# Nanobody design against a Rhopalosiphum small ubiquitin-related modifier 3-like protein

Target sequence: MENILNWRHILRSLRNKKVPSEQITLKVLGQDNRVMQFKIGKITQLSKMMSAYCENTGIAYNSVRFRFDGQPVNTIDTPASLKLKEGDIIEVFQQQTGG

Starting nanobody, numbered sequentially along the chain: QVQLVESGGGLVQAGGSLRLSCAASRSTYSVEDVGWYRQAPGKQRELVADIGPNGITMYADSVKGRFTIARDNAKNTAYLQMNSLKPEDTAVYYCNADIDVDVILQLWGQGTQVTVSS

Predicted complex (target, then binder):
């Protein structure tokens, strides 16, 4: 299962004449155990992925926070800055609000 | 919210044909790569066919010459024409697509059952 998803990424990149090392696949895991997958450039800000996740799930961006390996993902972080690898998981948590 | 909706599955006798469709629910997003995967009971999900935005295709060896993947970009829809079906083609068929939403969102459909009787 994991190898077929990685193989697909490589083959689609080669077919489309893209450099495979410029993008990676990340998994975003919600508290409902749903997983959404994104391809993102290694120097693209992760805030783009986090905003796309919220828009596609109907969740308000300011109602959640994202973490990798227990650490907050900041708006300026990139896959490169966090040294993310193919298939890494970003977890989504409800932000505690007084609101 | 963008979703992939598969249709066209069903029961067919060996030697018959089916045409699967995979439609994206929001036409305002660009659909990049789209493909079909299948999973039979007790087996791992496997690639069947994949097509890129420029129309270049890939097929599993087991379906070459029998299945054809195509896309209609105006309708944000991909098709899998399945001819000369065999009992071994029995599986749940899943659509998978890369959707450009400022990043690439990878989506799976919920699956459509194809059953080929002998």

All structures and binding outcomes here are computed predictions, untested by experiment.

## Round 1

The binder received phenylalanine in place of both Tyr29 (CDR1) and Leu105 (CDR3), a large predicted loss against the starting reference. Tyr29 had hydrogen-bonded to the target's Glu55, and Leu105 had rested against its Met36, Phe38 and Asn56. No reliable pose emerged, perhaps because phenylalanine lacks tyrosine's hydroxyl and is bulkier than leucine.

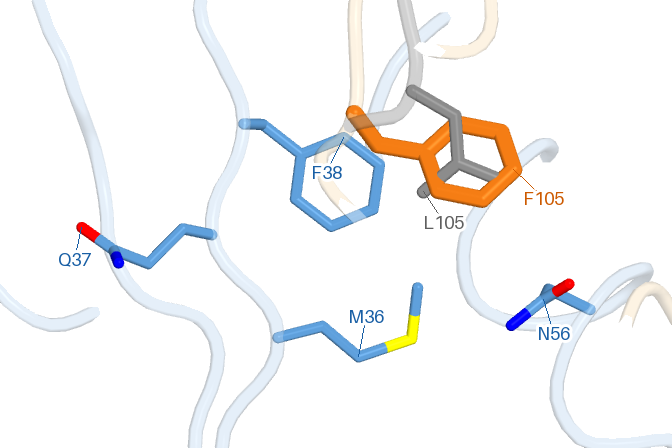
Phenylalanine in place of Leu105 near target Met36, Phe38 and Asn56, with the old side chain gray, the new orange and target residues blue. Throughout, dashed lines are the polar contacts of just the one model drawn; only those that persist from model to model count as bonds in the text.

## Round 2

Tyrosine in place of Asp98 and valine in place of Ile104, both in CDR3, brought a large predicted loss. Asp98 had formed salt bridges with the target's Arg12 and Lys39, which tyrosine cannot do, while Ile104 had paired backbone to backbone with Lys39. The variant could not be placed with confidence.

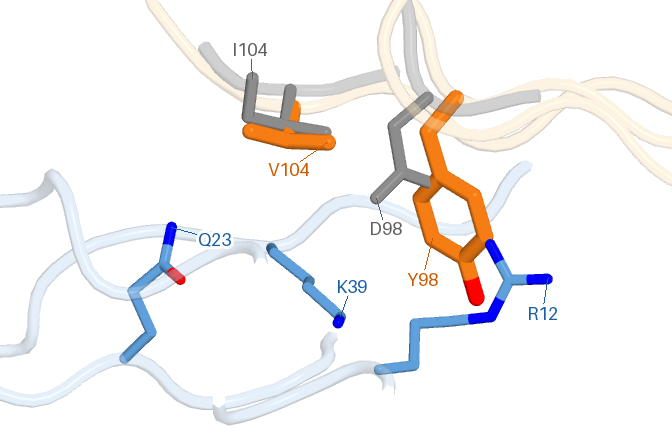
Tyrosine in place of Asp98 and valine in place of Ile104, with target Arg12, Gln23 and Lys39.

## Round 3

Serine in place of Asp33 (CDR1) and arginine in place of Leu107 (CDR3) gave a predicted loss. Ser33 kept contact with the target's Arg12 and Asn16, but the salt bridge to Arg15 became a hydrogen bond. The binder's Arg107 only grazed target Met36. Both edits made the binder more positive, which may suit this basic surface poorly.

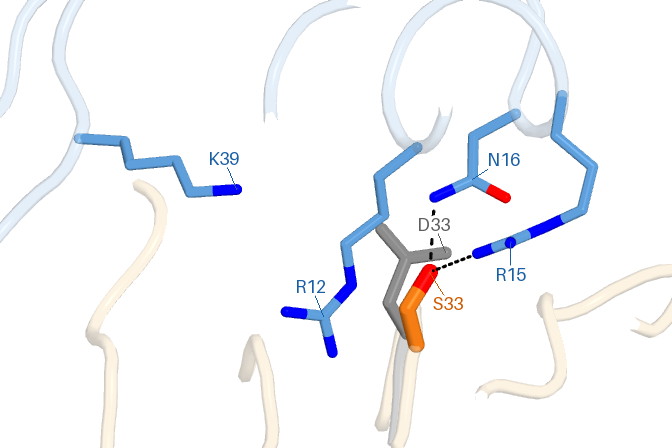
Serine in place of Asp33, with target Arg12, Arg15 and Asn16.

## Round 4

With alanine in place of Val103 and phenylalanine in place of Ile104, the predicted loss was large. Val103, in CDR3, had nestled among the target's Phe38, Ile40, Lys48 and Met49, a largely nonpolar pocket between strand and helix. Alanine may have underfilled it, but no dependable pose was available to separate the edits.

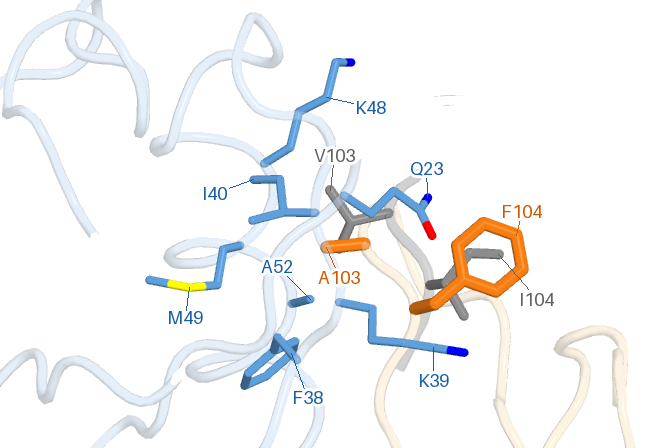
Alanine in place of Val103 and phenylalanine in place of Ile104, with target Phe38, Lys39, Ile40 and Met49.

## Round 5

Phenylalanine in place of Tyr29 and tyrosine in place of Asp33 produced a predicted loss. Phe29 let go of the target's Glu55, and Tyr33 traded polar bonds for packing against its Arg8, Leu11 and Arg12. The binder shifted, and its Glu32 picked up salt bridges to target Arg12 and Arg15. That Phe29 allowed a pose here cast suspicion on Phe105 in round 1.

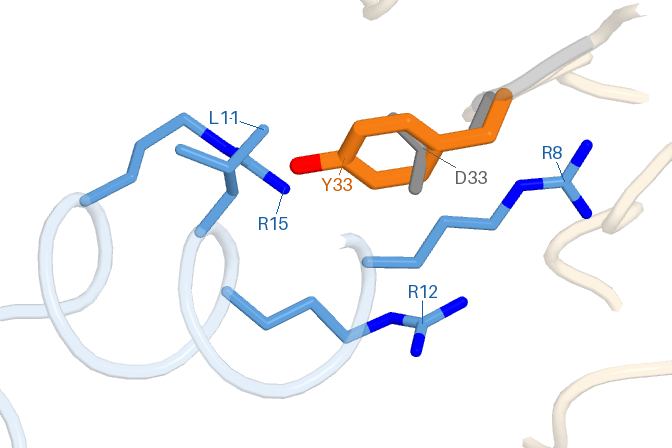
Tyrosine in place of Asp33 near target Arg8, Leu11, Arg12 and Arg15, with the old binder laid onto the new pose.

## Round 6

Glutamate in place of Asp102 and valine in place of Gln106, both in CDR3, gave a predicted gain and became the reference. Val106 preserved the backbone pairing with the target's Gln37 and the packing on Gln37 and Lys39, while Glu102 only brushed its Lys48. The contacts did not explain the gain, though valine's preference for strands may have helped.

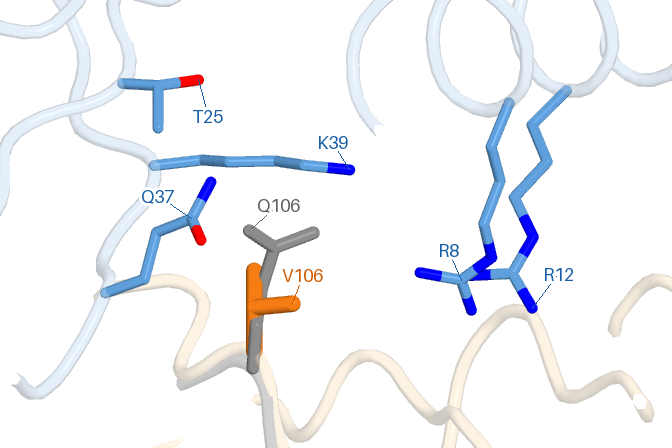
Valine in place of Gln106, with target Thr25, Gln37 and Lys39.

## Round 7

Tryptophan in place of Glu102 and glutamate in place of Val103 led to a large predicted loss. No trustworthy pose remained. Bringing a charge into the pocket by the target's Phe38 and Met49 was probably costly, although the bulky ring near its Lys48 could also have contributed.

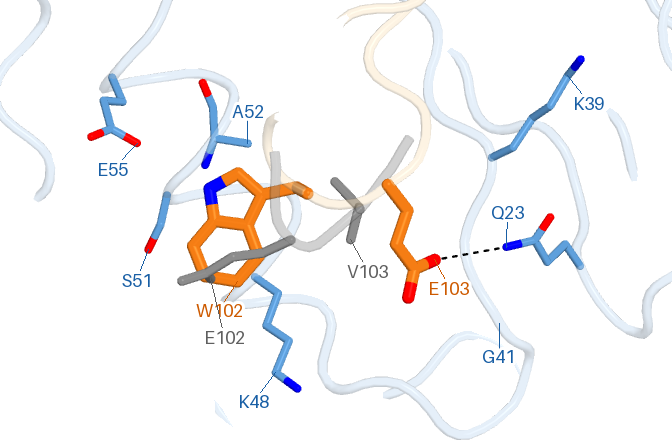
Tryptophan in place of Glu102 and glutamate in place of Val103, with target Lys39, Lys48 and Ala52.

## Round 8

Phenylalanine in place of Asp50 (CDR2) and valine in place of Leu105 resulted in a large predicted loss. Phe50 lay against the target's Arg8, giving up the salt bridge to its Arg15. The shorter Val105 still reached target Phe38 but no longer Met36, and the binder's Val103 lost touch with target Met49.

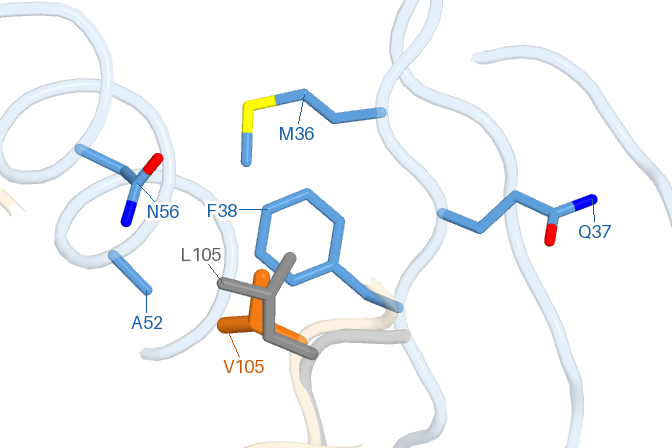
Valine in place of Leu105, with target Met36 and Phe38.

## Round 9

Asparagine in place of Met58 (CDR2) and glutamate in place of Asp98 yielded a predicted gain, and both were carried forward. Glu98 kept the salt bridge to the target's Lys39 and added packing against it, plausibly through its longer side chain. Asn58 gave up methionine's contacts with target Leu11 and Arg15, which were apparently dispensable.

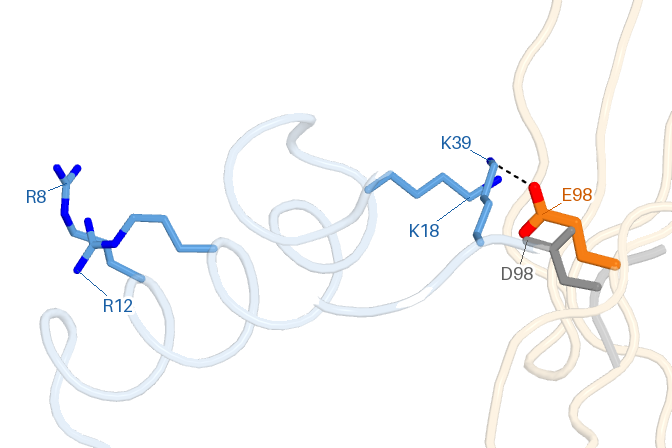
Glutamate in place of Asp98, with target Arg12, Lys18 and Lys39.

## Round 10

For tyrosine in place of both Val103 and Leu105, the result was a large predicted loss. Both aliphatic side chains had leaned on the target's Phe38. The binder found no reliable position, suggesting too little room there for these polar-tipped rings.

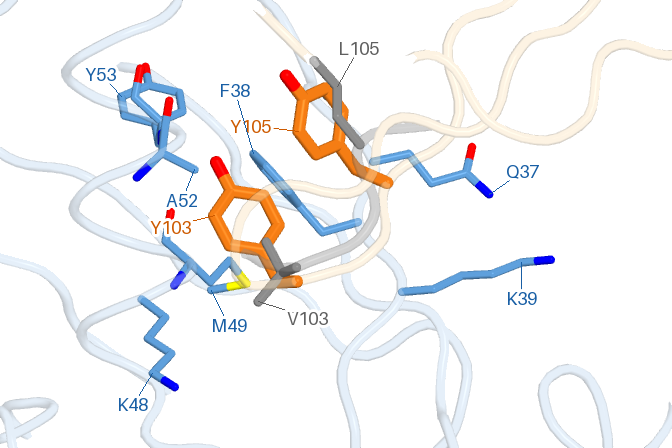
Tyrosine in place of Val103 and Leu105 near target Phe38, Met49 and Tyr53, with the variant laid onto the earlier pose.

## Round 11

Arginine in place of Tyr29 and glutamate in place of Val103 caused a large predicted loss. Arginine could in principle pair with the target's Glu55, but the pose was too uncertain to tell. Glu103 was shared with round 7, making a charge in the nonpolar pocket the likelier cause.

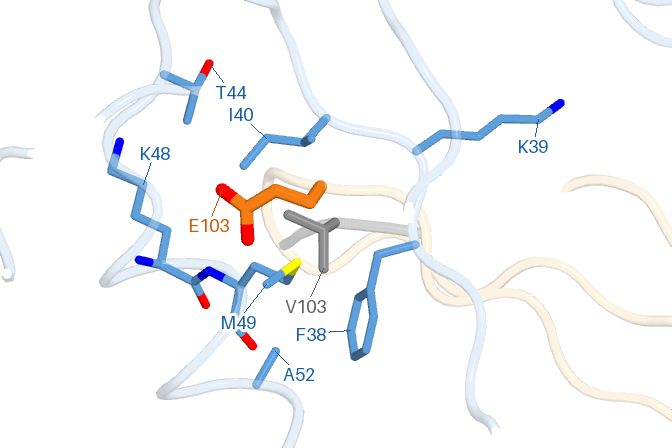
Glutamate in place of Val103, with target Phe38, Ile40, Lys48 and Met49.

## Round 12

Glutamine in place of Val101 (CDR3) and valine in place of Ile104 came out as a predicted loss. Gln101 exchanged packing on the target's Ala52 for a hydrogen bond to its Asn56, possibly a poor trade. Val104 retained both backbone pairing and packing with target Lys39, hinting that Tyr98 had been the greater problem in round 2.

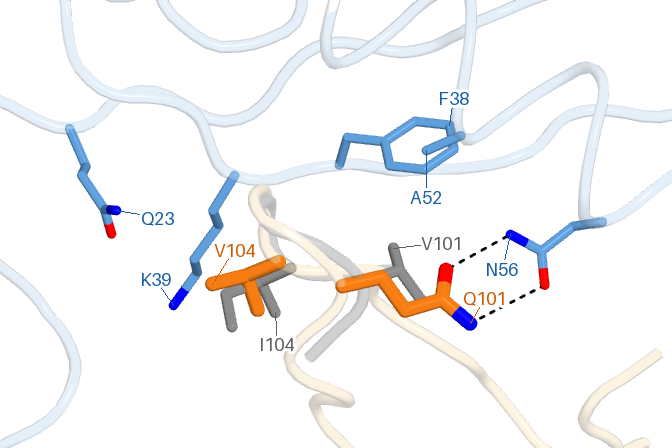
Glutamine in place of Val101 and valine in place of Ile104, with target Lys39, Ala52 and Asn56.

## Round 13

Phenylalanine in place of Val103 and tryptophan in place of Ile104 made for a large predicted loss. No convincing pose was found. The rings may have crowded the target's Phe38 pocket or disturbed the backbone pairing with its Lys39.

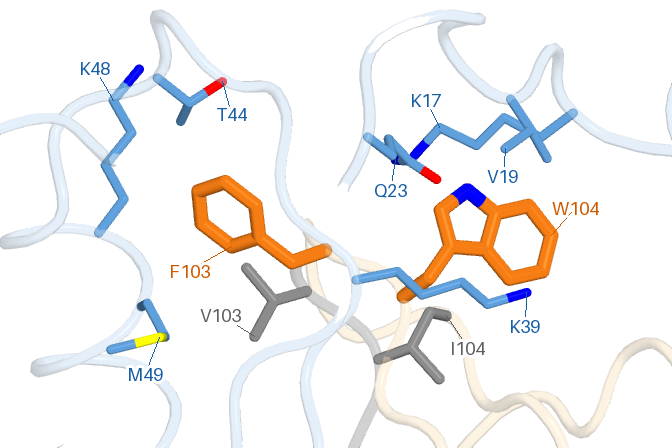
Phenylalanine in place of Val103 and tryptophan in place of Ile104, with target Val19, Lys39, Lys48 and Met49.

## Round 14

Tyrosine in place of Asp33 and aspartate in place of Glu102 left predicted binding essentially unchanged, and the reference stayed. The pose shifted, but position 33 had no lasting target contact before or after, and either acid at 102 only skimmed the target's Lys48. This hinted that Val106 had mattered more in round 6.

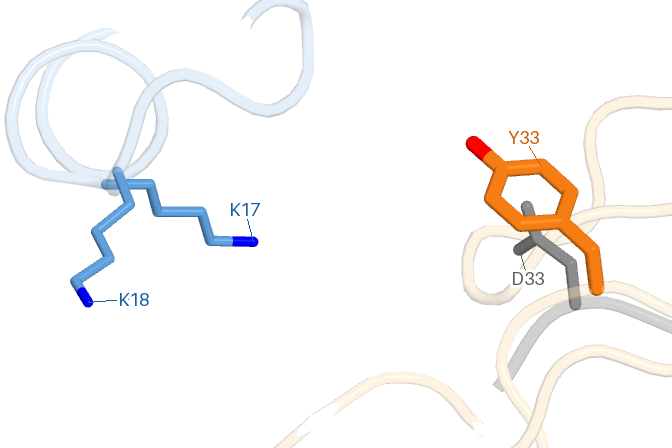
Tyrosine in place of Asp33, with target Lys17 and Lys18.

## Round 15

Histidine in place of Tyr29 and phenylalanine in place of Val101 gave a large predicted gain and became the reference. His29 kept the hydrogen bond to the target's Glu55 and also packed against it. Where valine had touched only target Ala52, Phe101 spread across Ala52, Glu55 and Asn56, as a flat ring can on a helix face. The binder's Glu102 also gained a salt bridge to target Lys48, and its Ile104 reached target Val19. Either edit, or both, could have been responsible.

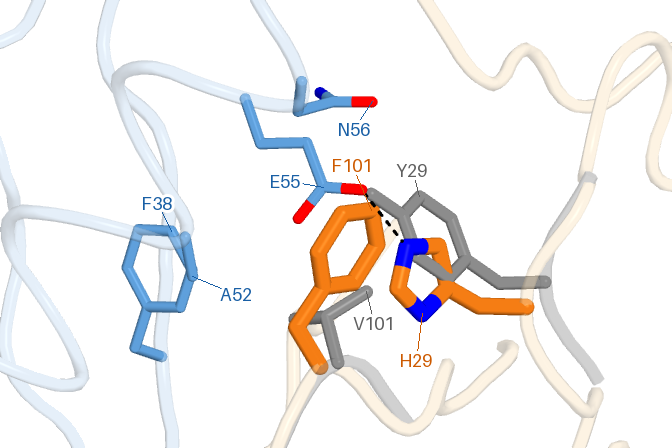
Histidine in place of Tyr29 and phenylalanine in place of Val101, with target Ala52, Glu55 and Asn56.

## Round 16

Glycine in place of Asn54 (CDR2) and methionine in place of Phe101 incurred a predicted loss. Gly54 gave up a hydrogen bond to the backbone of the target's Leu14 and packing on its Arg15. The slimmer Met101 covered target Ala52 and Glu55 but missed Asn56. A new salt bridge from the binder's Asp50 to target Arg12 apparently did not compensate.

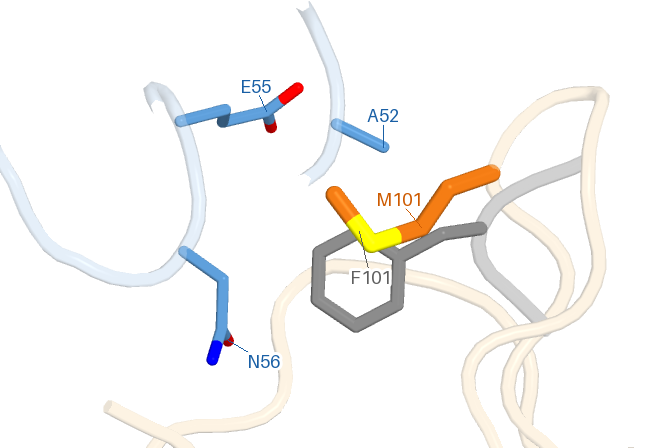
Methionine in place of Phe101, with target Ala52, Glu55 and Asn56.

## Round 17

Asparagine in place of Asp50 and isoleucine in place of Phe101 showed a large predicted loss. Neutral Asn50 could not maintain the salt bridge to the target's Arg15, and Ile101 touched only its Ala52. The pose moved, and the binder's His29 parted from target Glu55.

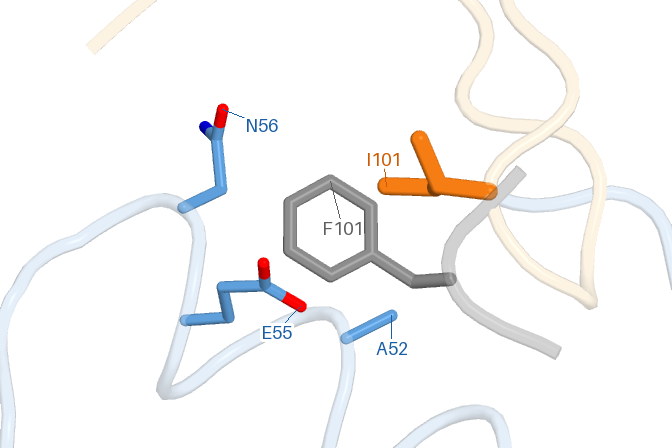
Isoleucine in place of Phe101, with target Ala52, Glu55 and Asn56.

## What the target wants from a binder

The best design came from round 15 and carried His29, Asn58, Glu98, Phe101, Glu102 and Val106. It had a confidently modelled interface and a large predicted gain over the start.

Final sequence: QVQLVESGGGLVQAGGSLRLSCAASRSTHSVEDVGWYRQAPGKQRELVADIGPNGITNYADSVKGRFTIARDNAKNTAYLQMNSLKPEDTAVYYCNAEIDFEVILVLWGQGTQVTVSS

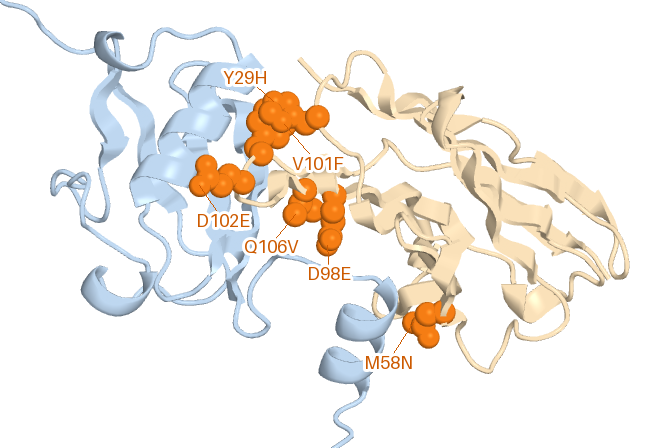
The whole final complex, with the target pale blue, the binder pale orange and the changed side chains as orange spheres.

Edits always came in pairs, so single-position preferences remained inferences. The predictions favored a CDR3 running along the target's strand, with Ile104 and Val106 pairing through their backbones with target Lys39 and Gln37. They favored moderately sized aliphatic side chains around the target's Phe38: valine at binder position 103 and leucine at 105. On the target's helix at Ala52, Glu55 and Asn56, they favored a broad aromatic ring at binder position 101, with histidine at 29 bonding to Glu55.

Acids suited the basic surroundings: the binder's Asp50 for target Arg15, Glu98 for Lys39 and, less decisively, Glu102 for Lys48. Binder Asp33 bridged to target Arg15 and Lys17 in the final model, but had appeared replaceable in round 14.

The predictions argued against changing Val103, since every replacement, whether smaller, aromatic or charged, came with an unreliable pose. They also disfavored aromatic rings at 104 or 105, shortening Leu105, removing the charge at 50 or 98, and giving up the ring at 101.